Notes on a Nanobody Against a Bacterial Hpt Domain

The target was an Hpt domain from Eubacterium. Hpt domains are small helical proteins that pass phosphate between signalling partners by way of a histidine.

Target sequence: MDSRYGMLKDVGIDIIELTDNMGFDDKMIEYVFKAFLKDENFEKLCKSIECKDYETAFFAAHTLKGVLSNLAIKNLQLICSDIVEKLRHKDYDNIDCEFKEFCNMYNEIRDTIMEVYDE

The binder was a nanobody, a single antibody domain that reaches its target mostly through three loops, CDR1, CDR2 and CDR3. Both chains are numbered sequentially from their first residue, so the binder's numbers are not those of a standard antibody scheme.

Starting binder sequence: EVQLVESGGGVVQPGGSLRLSCAASGSISGFQIMAWYRQAPGKQRELVALIDFNGITDSADSVKGRFTISRVNAKDTVYLQMNSLRPEDTALYYCYMSQQIGDTNRYYWGQGTLVTVSS

Co-folded model of the target and the binder:
């Protein structure tokens, strides 16, 4: 398990938050990250941004921010929070660059979680 | 601070059923993860069943098909239905819940309810 947590920590998952502040044991961590791999909010966010459906994008991003926080994915949560605030304030012209960064980080984190747990 | 109080433990013969309840002192509609753990004498506490942050339930392999977790938000209560009980299910059963308030994660344990399975 220590090498698995090293991989998760390297992509910005705060393992100490999960164990110390949320009280998760190894089995709970495995369950919640496997559940994260089934979360659909990232796909909904991507599609709604592409279609310029910013109301749907706001709700998807807001929901995803909560999911990232529950899993202590701190770096991605910070970027997601910025996107949520831009959508809340209808600042649509300044989202594209940050959203590209968000997608790249999301994909890296998802791929790492898959390598650790989805075998 | 939320307090969790378990009830419903007792003595039951092999093959029998029990339903455990975990009553919270506040609303559970905002909680992220709810779970039941158990600890037999001299053993580590182990995860038995959970409701994850998407509301999806799951259970440990050792109890799969026999134990079912559920919640009733209107009663601020989480349940564990235990069927086809075996002597190895004898343990102190604990309720766990986690919540996020703003950026702060909190978790809570109950004091436990004893389940004894013996002929």
């Amino acid at each position: 398990m220590d090498s698995r947590y090293g991989m998760l920590k390297d992509v910005g998952i705060d393992i100490i938050e999960l164990t110390d502040n949320m009280g998760f044991d190894d089995k709970m961590i495995e369950y919640v990250f496997k559940a994260f791999l089934k979360d659909e909010n990232f796909e909904k966010l991507c599609k709604s941004i592409e279609c310029k459906d910013y109301e749907t994008a706001f709700f998807a991003a807001h929901t995803l921010k909560g999911v990232l926080s529950n899993l202590a994915i701190k770096n991605l949560q910070l970027i997601c929070s910025d996107i949520v605030e831009k959508l809340r304030h209808k600042d649509y012209d300044n989202i594209d660059c940050e959203f590209k960064e968000f997608c790249n980080m999301y994909n890296e984190i998802r791929d790492t979680i898959m390598e650790v747990y989805d075998e | 601070e939320v307090q969790l109080v378990e009830s419903g433990g007792g003595v039951v013969q092999p093959g029998g059923s029990l339903r455990l309840s975990c009553a919270a002192s506040g609303s559970i509609s905002g909680f992220q993860i709810m779970a039941w753990y158990r600890q037999a004498p001299g053993k580590q506490r182990e995860l038995v069943a959970l409701i994850d942050f998407n509301g999806i339930t799951d259970s440990a392999d050792s109890v799969k098909g026999r134990f079912t977790i559920s919640r009733v938000n209107a009663k601020d209560t989480v349940y564990l239905q235990m069927n086809s009980l075996r002597p190895e299910d004898t343990a102190l059963y604990y309720c766990y819940m986690s919540q996020q308030i703003g950026d702060t994660n909190r978790y809570y344990w109950g004091q436990g309810t004893l389940v004894t399975v013996s002929s």

The site lay mostly on the target's helices, with a loop at G23, F24 and D25 beside them. It was mixed in character. M22, F24, M28, Y31, V32, A35 and V67 offered nonpolar or aromatic surface; E17, D25 and D39 were acidic; K27, K34 and K38 were basic; N21, S69 and N70 were polar but uncharged.

In the starting model, the binder's CDR1 placed I33 against the target's F24 and M28, while Q32 hydrogen-bonded to N70. From CDR2, L50 lay against M28 and Y31, F53 sat among V32, A35, V67 and L71, and D58 touched Y31. From CDR3, Y96 hydrogen-bonded to the backbone of M22, Q100 to S69 and N105 to E17, while Y107 covered N21, M22 and G23. Framework residues Y37 and L47 filled in around D25, K27, M28 and Y31.

The structures were computer models, and the effects on binding were predicted from those modelled interfaces; nothing was measured. Each variant was compared with the baseline, meaning the best design so far, and replaced it only if it was predicted to be better.

We began in CDR1 with A35->L. Think of it as a large predicted downgrade to binding, so the baseline stayed put. A35 had only slight contact with the target's M28, and the model could not settle on a reliable placement for L35. Leucine is much bulkier than alanine, and the extra size may have been hard to fit here, though the contacts alone cannot confirm that.

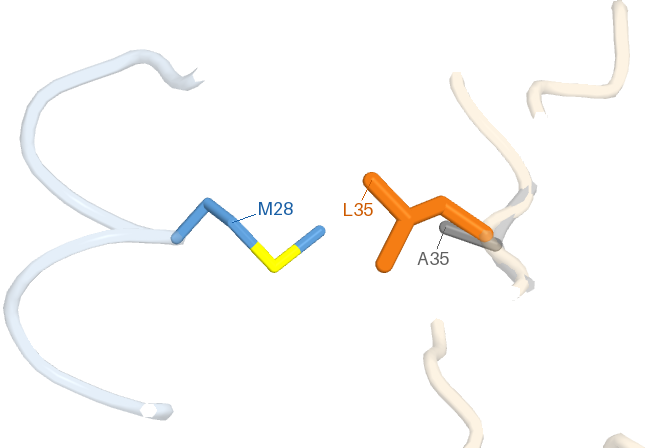
Close-up of A35->L laid onto the earlier design's pose, with the old side chain gray, the new one orange and the target's M28 blue. Here and below, any dashes link polar atoms that lie close in one sampled model; the text follows the consensus of the predictions, so the two can differ.

Next came D52->T in CDR2. So, the variant versus the baseline: it was predicted to bind tighter, and it became the new baseline. Residue 52 had a slight contact with the target's A35 both before and after. Around it, F31 gained packing on G66, and I33 moved from M28 toward V32 and N70. Threonine removed a negative charge and brought a methyl group, which probably suited a nonpolar neighbor like A35 better.

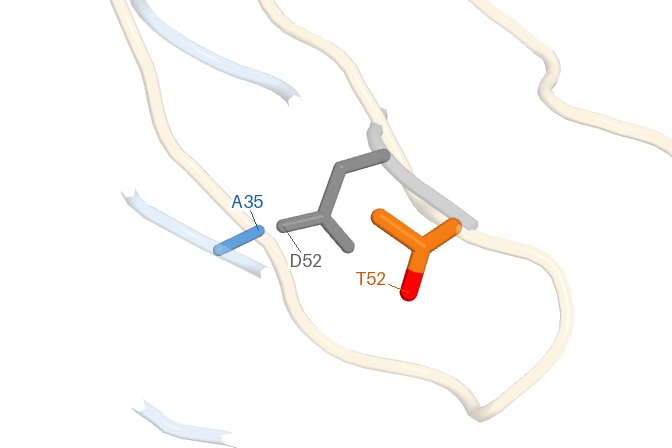
Close-up of D52->T, with the target's A35.

The same position was then changed again, T52->S. Per the model, this swap probably lowered affinity for the target, and by a lot, so T52 stayed. S52 kept the slight contact with A35, but F31 lost G66, I33 lost N70, and F53 gave up G66 while picking up A35 and F36. Serine lacks threonine's methyl group, which may have mattered, but the contacts do not account for so large a drop.

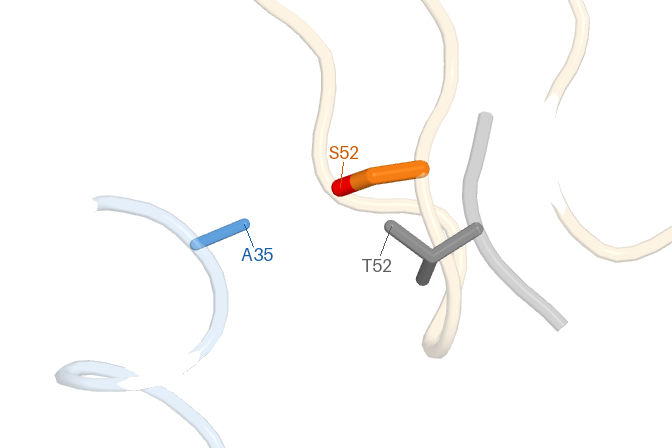
Close-up of T52->S, with the target's A35.

A double variant followed, I33->D in CDR1 with N54->V in CDR2. The pair was predicted to render the binder far less sticky toward the target, and the baseline was kept. I33 had packed on F24, V32 and N70; N54 had hydrogen-bonded to D39 and packed on T63 and V67. Neither new side chain was placed reliably. A charged aspartate probably fitted poorly beside F24 and V32, but the two swaps came together, so the loss cannot be divided between them.

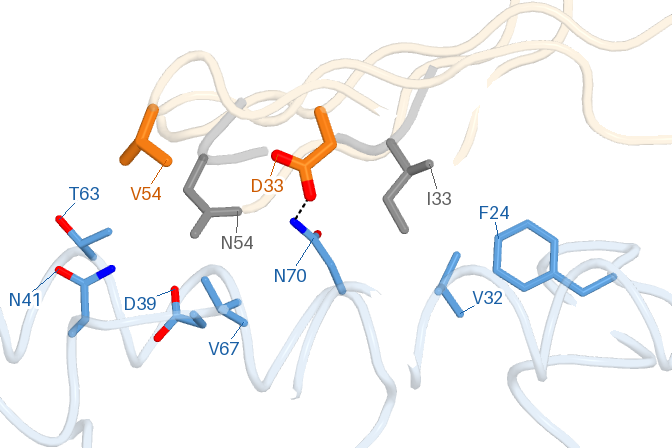
Close-up of I33->D and N54->V, with the target's F24, V32, D39, N41, T63, V67 and N70.

I33->Q tested position 33 alone. The predicted outcome for engagement of the target was a large loss, and I33 was retained. Q33 stayed near F24, V32 and N70 but made only slight contact with them, and S98 in CDR3 lost its packing on F24. Glutamine is similar in size to isoleucine but polar, so the likely problem was polarity in a largely nonpolar spot.

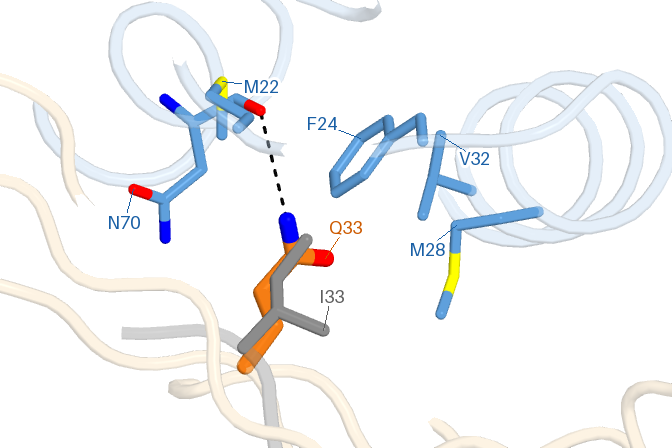
Close-up of I33->Q, with the target's M22, F24, M28, V32 and N70.

I33->S put a smaller polar residue in the same place. Think of it as another large downgrade to predicted binding; the baseline did not change. S33 gained a hydrogen bond to the target's N70 but lost the packing on F24 and V32. The new bond apparently did not make up for the missing nonpolar bulk.

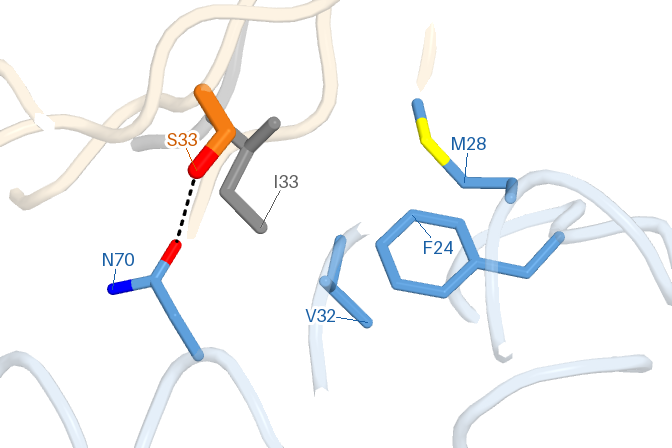
Close-up of I33->S, with the target's F24, M28, V32 and N70.

In CDR3, the swap was Y96->N. So, the variant versus the baseline: it was predicted to bind far weaker, and Y96 stayed. The tyrosine had hydrogen-bonded to the backbone of M22 and packed on F24 and M28. N96 kept only a slight contact with M28, and nearby Y37 and Y107 lost their packing on D25 and N21. Asparagine is smaller and more polar, so it was probably a poor replacement beside F24 and M28.

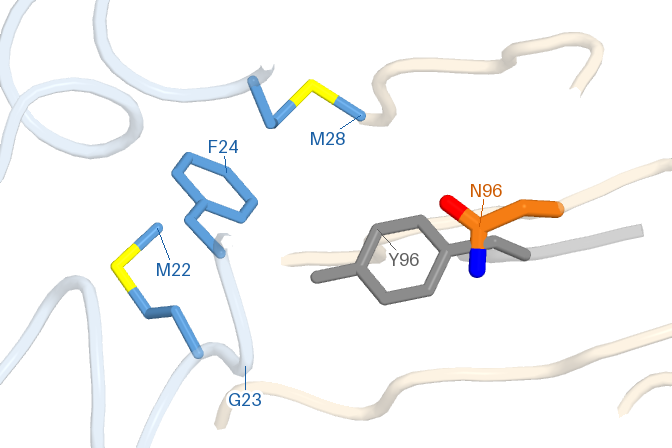
Close-up of Y96->N, with the target's M22, G23, F24 and M28.

L50->R was tried in CDR2. Per the model, it probably lowered affinity for the target by a wide margin, and the baseline stood. L50 had packed on Y31, and R50 could not be placed with any confidence. A long, positively charged side chain was likely a bad match for a spot that had held a nonpolar one.

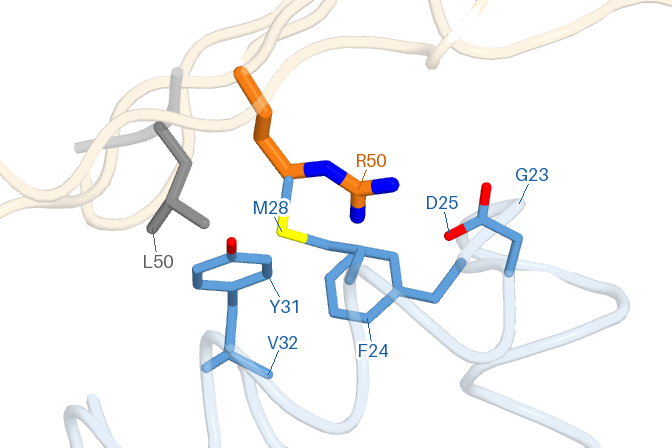
Close-up of L50->R, with the target's G23, F24, D25, M28, Y31 and V32.

Also in CDR2, N54->Y was modelled on its own. It was predicted to render the binder less sticky toward the target, a plain loss rather than a large one, and N54 was kept. Y54 held the packing on T63 and V67 and added G66, but the hydrogen bond to D39 disappeared and F53 lost G66. The lost polar contact with an acidic residue may have outweighed the added aromatic surface.

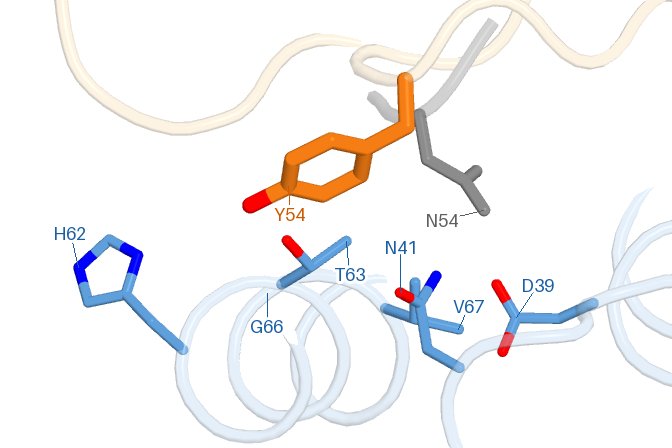
Close-up of N54->Y, with the target's D39, N41, H62, T63, G66 and V67.

Y107->Q moved to the far end of CDR3. The predicted outcome for engagement of the target was a loss, and the baseline was unchanged. Y107 had packed on N21, M22 and G23. Q107 replaced that with a hydrogen bond to the backbone of M22, while Y96 lost its own bond to that backbone. Swapping a broad aromatic surface for a smaller polar group was probably a poor trade.

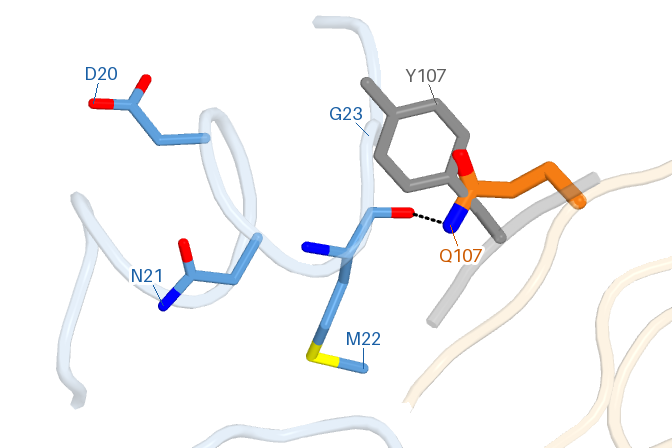
Close-up of Y107->Q, with the target's D20, N21, M22 and G23.

The next variant paired T52->S in CDR2 with D103->L in CDR3. Think of the pair as a large predicted downgrade to binding; neither swap was adopted. S52 again had a slight contact with A35, and L103 had no steady contact where D103 had lightly touched K74. F31 and F53 both lost G66, while Q32 gained a hydrogen bond to N70. T52->S had already done badly alone, so this test says little about D103->L, and the contacts do not explain the size of the drop.

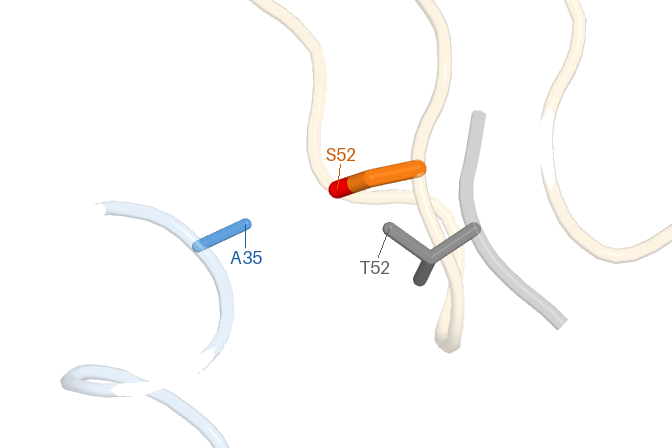
Close-up of T52->S from the pair, with the target's A35.

Position 96 returned with Y96->L. So, the variant versus the baseline: they were predicted to bind about the same, and with no gain Y96 was kept. L96 lost the hydrogen bond to M22 and the packing on F24 and M28, leaving slight contacts with G23 and M28. Elsewhere, S98 gained a hydrogen bond to the backbone of M22, and R106 formed a backbone-to-backbone one with N21. Those gains may have offset the losses, and leucine is at least nonpolar, unlike asparagine.

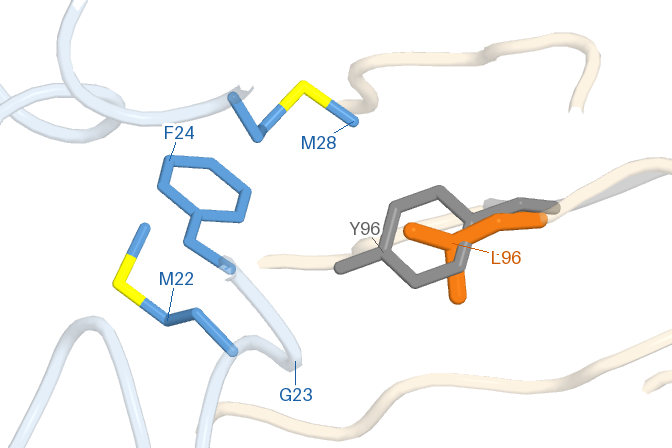
Close-up of Y96->L, with the target's M22, G23, F24 and M28.

Then came a CDR3 pair, Q100->Y with Y107->E. Per the model, it probably lowered affinity for the target a great deal, so the baseline stayed. Q100 had hydrogen-bonded to S69, and Y107 had packed on N21, M22 and G23; neither replacement was placed reliably. Glutamate brought negative charge to a region that includes the target's E17 and D20, which may have hurt, but the two swaps were not separated.

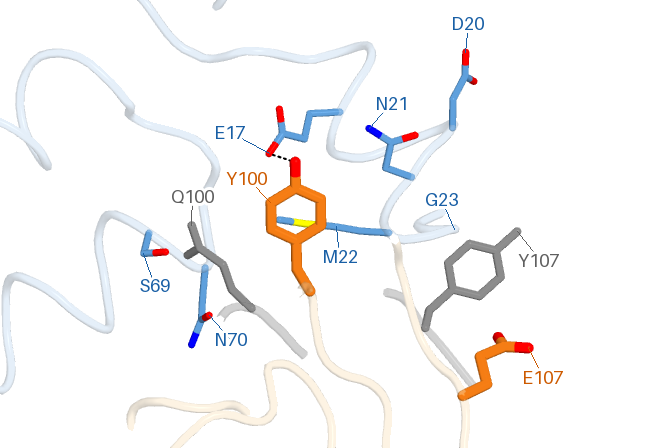
Close-up of Q100->Y and Y107->E, with the target's E17, D20, N21, M22, G23, S69 and N70.

Y107->N was tested singly. It was predicted to render the binder less sticky toward the target, and Y107 remained. As with glutamine, N107 hydrogen-bonded to the backbone of M22 but gave up the packing on N21, M22 and G23. Y37 also lost its packing on D25. The loss of aromatic bulk again looks like the likeliest reason.

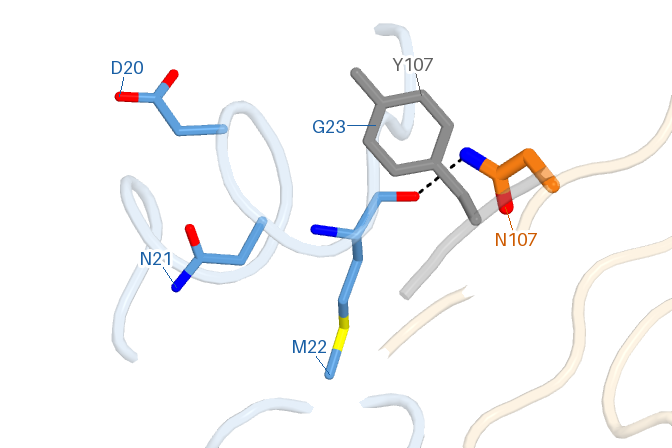
Close-up of Y107->N, with the target's D20, N21, M22 and G23.

Back in CDR2, the swap was D58->E. The predicted outcome for engagement of the target was an improvement, and E58 was carried forward in the new baseline. D58 had packed on Y31 alone. E58 packed on Y31, K34 and A35 and formed a salt bridge with K38. Glutamate keeps the negative charge on a slightly longer side chain, which probably helped it reach that lysine. The gain came despite F31 losing G66, and I33 and S98 losing F24.

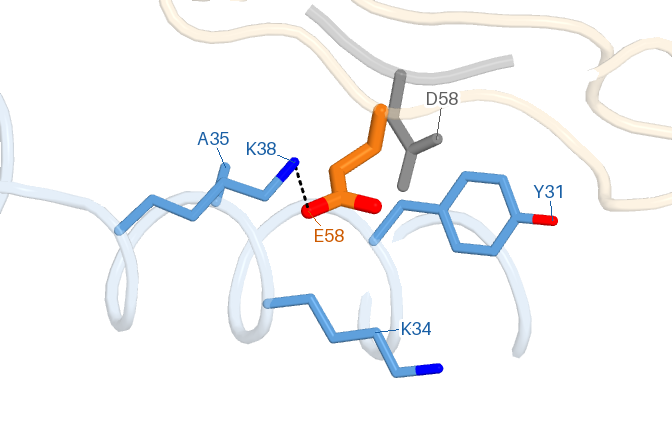
Close-up of D58->E, with the target's Y31, K34, A35 and K38.

N105->Y was made in CDR3. Think of it as a neutral swap for predicted binding; the baseline kept N105. N105 had hydrogen-bonded to E17 and packed on N21 and M22. Y105 dropped that bond and packed on M22 and F24 instead. Aromatic contact with nonpolar neighbors may roughly have paid for the lost polar one.

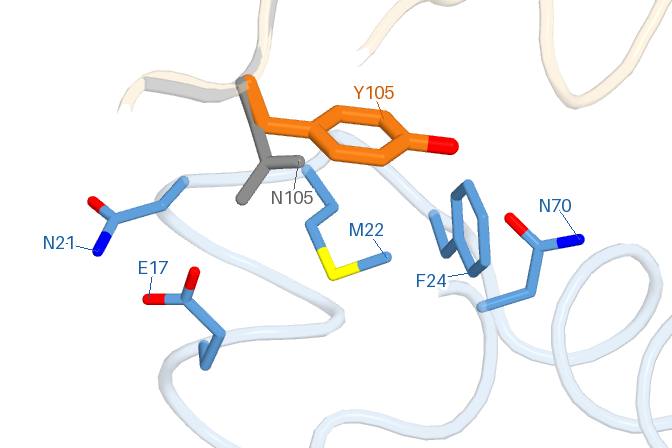
Close-up of N105->Y, with the target's E17, N21, M22, F24 and N70.

Two neighbors in CDR2 changed together, T52->F and F53->A. So, the variant versus the baseline: it was predicted to bind far weaker, and both original residues stayed. F52 packed on A35 and L71, but A53 had no steady contact where F53 had packed on T63, G66 and V67. The aromatic ring had in effect moved one position along, and the new contacts probably did not replace the old ones. The pair does not show which swap did more harm.

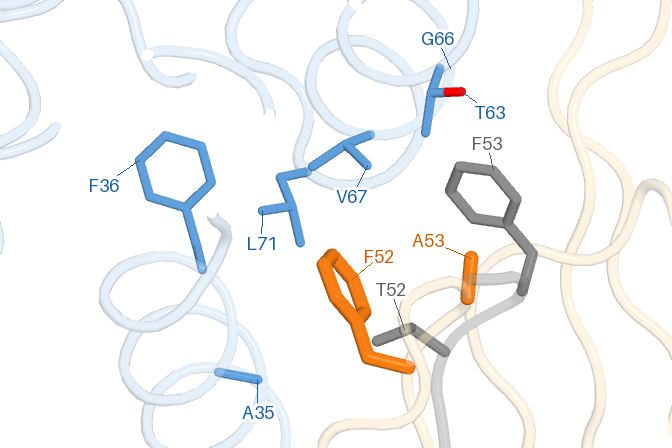
Close-up of T52->F and F53->A, with the target's A35, F36, T63, G66, V67 and L71.

The next pair joined CDR1 and CDR3, I33->V with S98->L. Per the model, it probably boosted affinity for the target, and both swaps entered the baseline. V33 touched M28, V32 and N70 more lightly than I33 had. L98, where serine had made no steady contact, packed on M22 and F24, and Q100 gained a hydrogen bond to S69. New nonpolar contact from L98 is a plausible source of the gain, but the swaps were never tested apart.

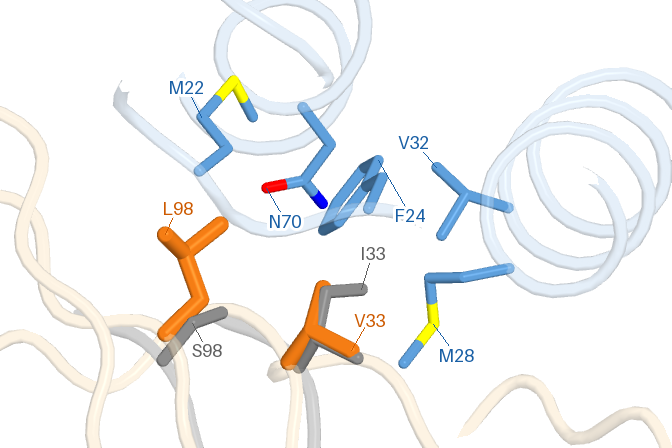
Close-up of I33->V and S98->L, with the target's M22, F24, M28, V32 and N70.

Another CDR3 pair was Y96->F with Y107->M. It was predicted to render the binder less sticky toward the target, and the baseline held. F96 lost the hydrogen bond to the backbone of M22 and the packing on F24, keeping M28. M107 kept M22 and G23 but lost N21. V33 gained M28, and N105 gained a hydrogen bond to the backbone of N21. Losing both tyrosines' hydroxyl groups may have contributed, though the share of each swap is unknown.

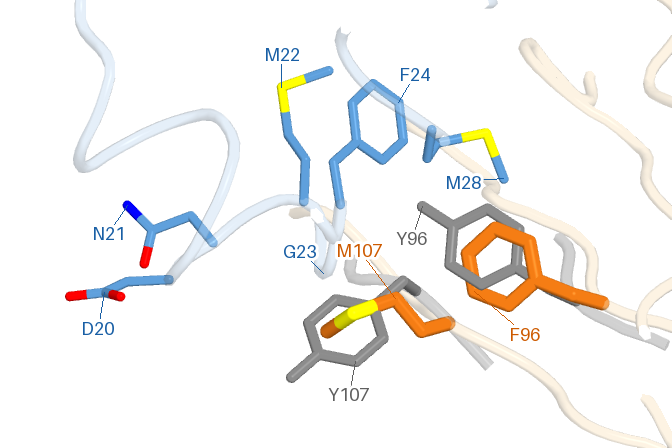
Close-up of Y96->F and Y107->M, with the target's D20, N21, M22, G23, F24 and M28.

The best design overall was therefore the baseline carrying D52->T, D58->E, I33->V and S98->L. It was predicted to bind far better than the starting design, with a confidently modelled interface.

Final binder sequence: EVQLVESGGGVVQPGGSLRLSCAASGSISGFQVMAWYRQAPGKQRELVALITFNGITESADSVKGRFTISRVNAKDTVYLQMNSLRPEDTALYYCYMLQQIGDTNRYYWGQGTLVTVSS

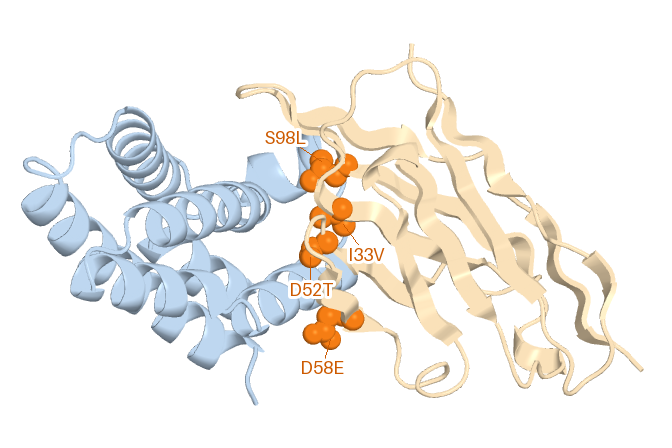
The whole final complex, with the target pale blue, the binder pale orange and the side chains that differ from the start shown as orange spheres.

What does this target want from a binder? The predictions favor nonpolar side chains facing its nonpolar patches. At position 33, isoleucine or valine was favored over glutamine or serine, and aspartate fared badly in a pair. L50 should stay nonpolar; arginine was strongly disfavored. F53 filled the area around T63, G66 and V67, and the one variant without it did poorly, though T52 changed as well. Leucine at 98 looks promising beside M22 and F24, with the caution that it arrived together with I33->V.

In CDR3, the predictions favor keeping Y107: glutamine and asparagine both weakened predicted binding, and glutamate and methionine did no better within pairs. Position 96 was more forgiving, since leucine matched tyrosine while asparagine was much worse. Position 105 accepted either asparagine or tyrosine. Q100 hydrogen-bonded to S69 in the final model, but its importance was never tested alone.

Charge and polarity paid off where the target offered a partner. Glutamate at 58, facing K38, was favored over aspartate. Asparagine at 54 was favored over tyrosine, although its bond to D39 was absent from the final model, so the reason remains unsure. At 52, threonine was favored over aspartate and serine, for reasons the contacts only partly show. The things to avoid are polar replacements at 33, positive charge at 50, loss of the aromatic ring at 107, and extra bulk at 35.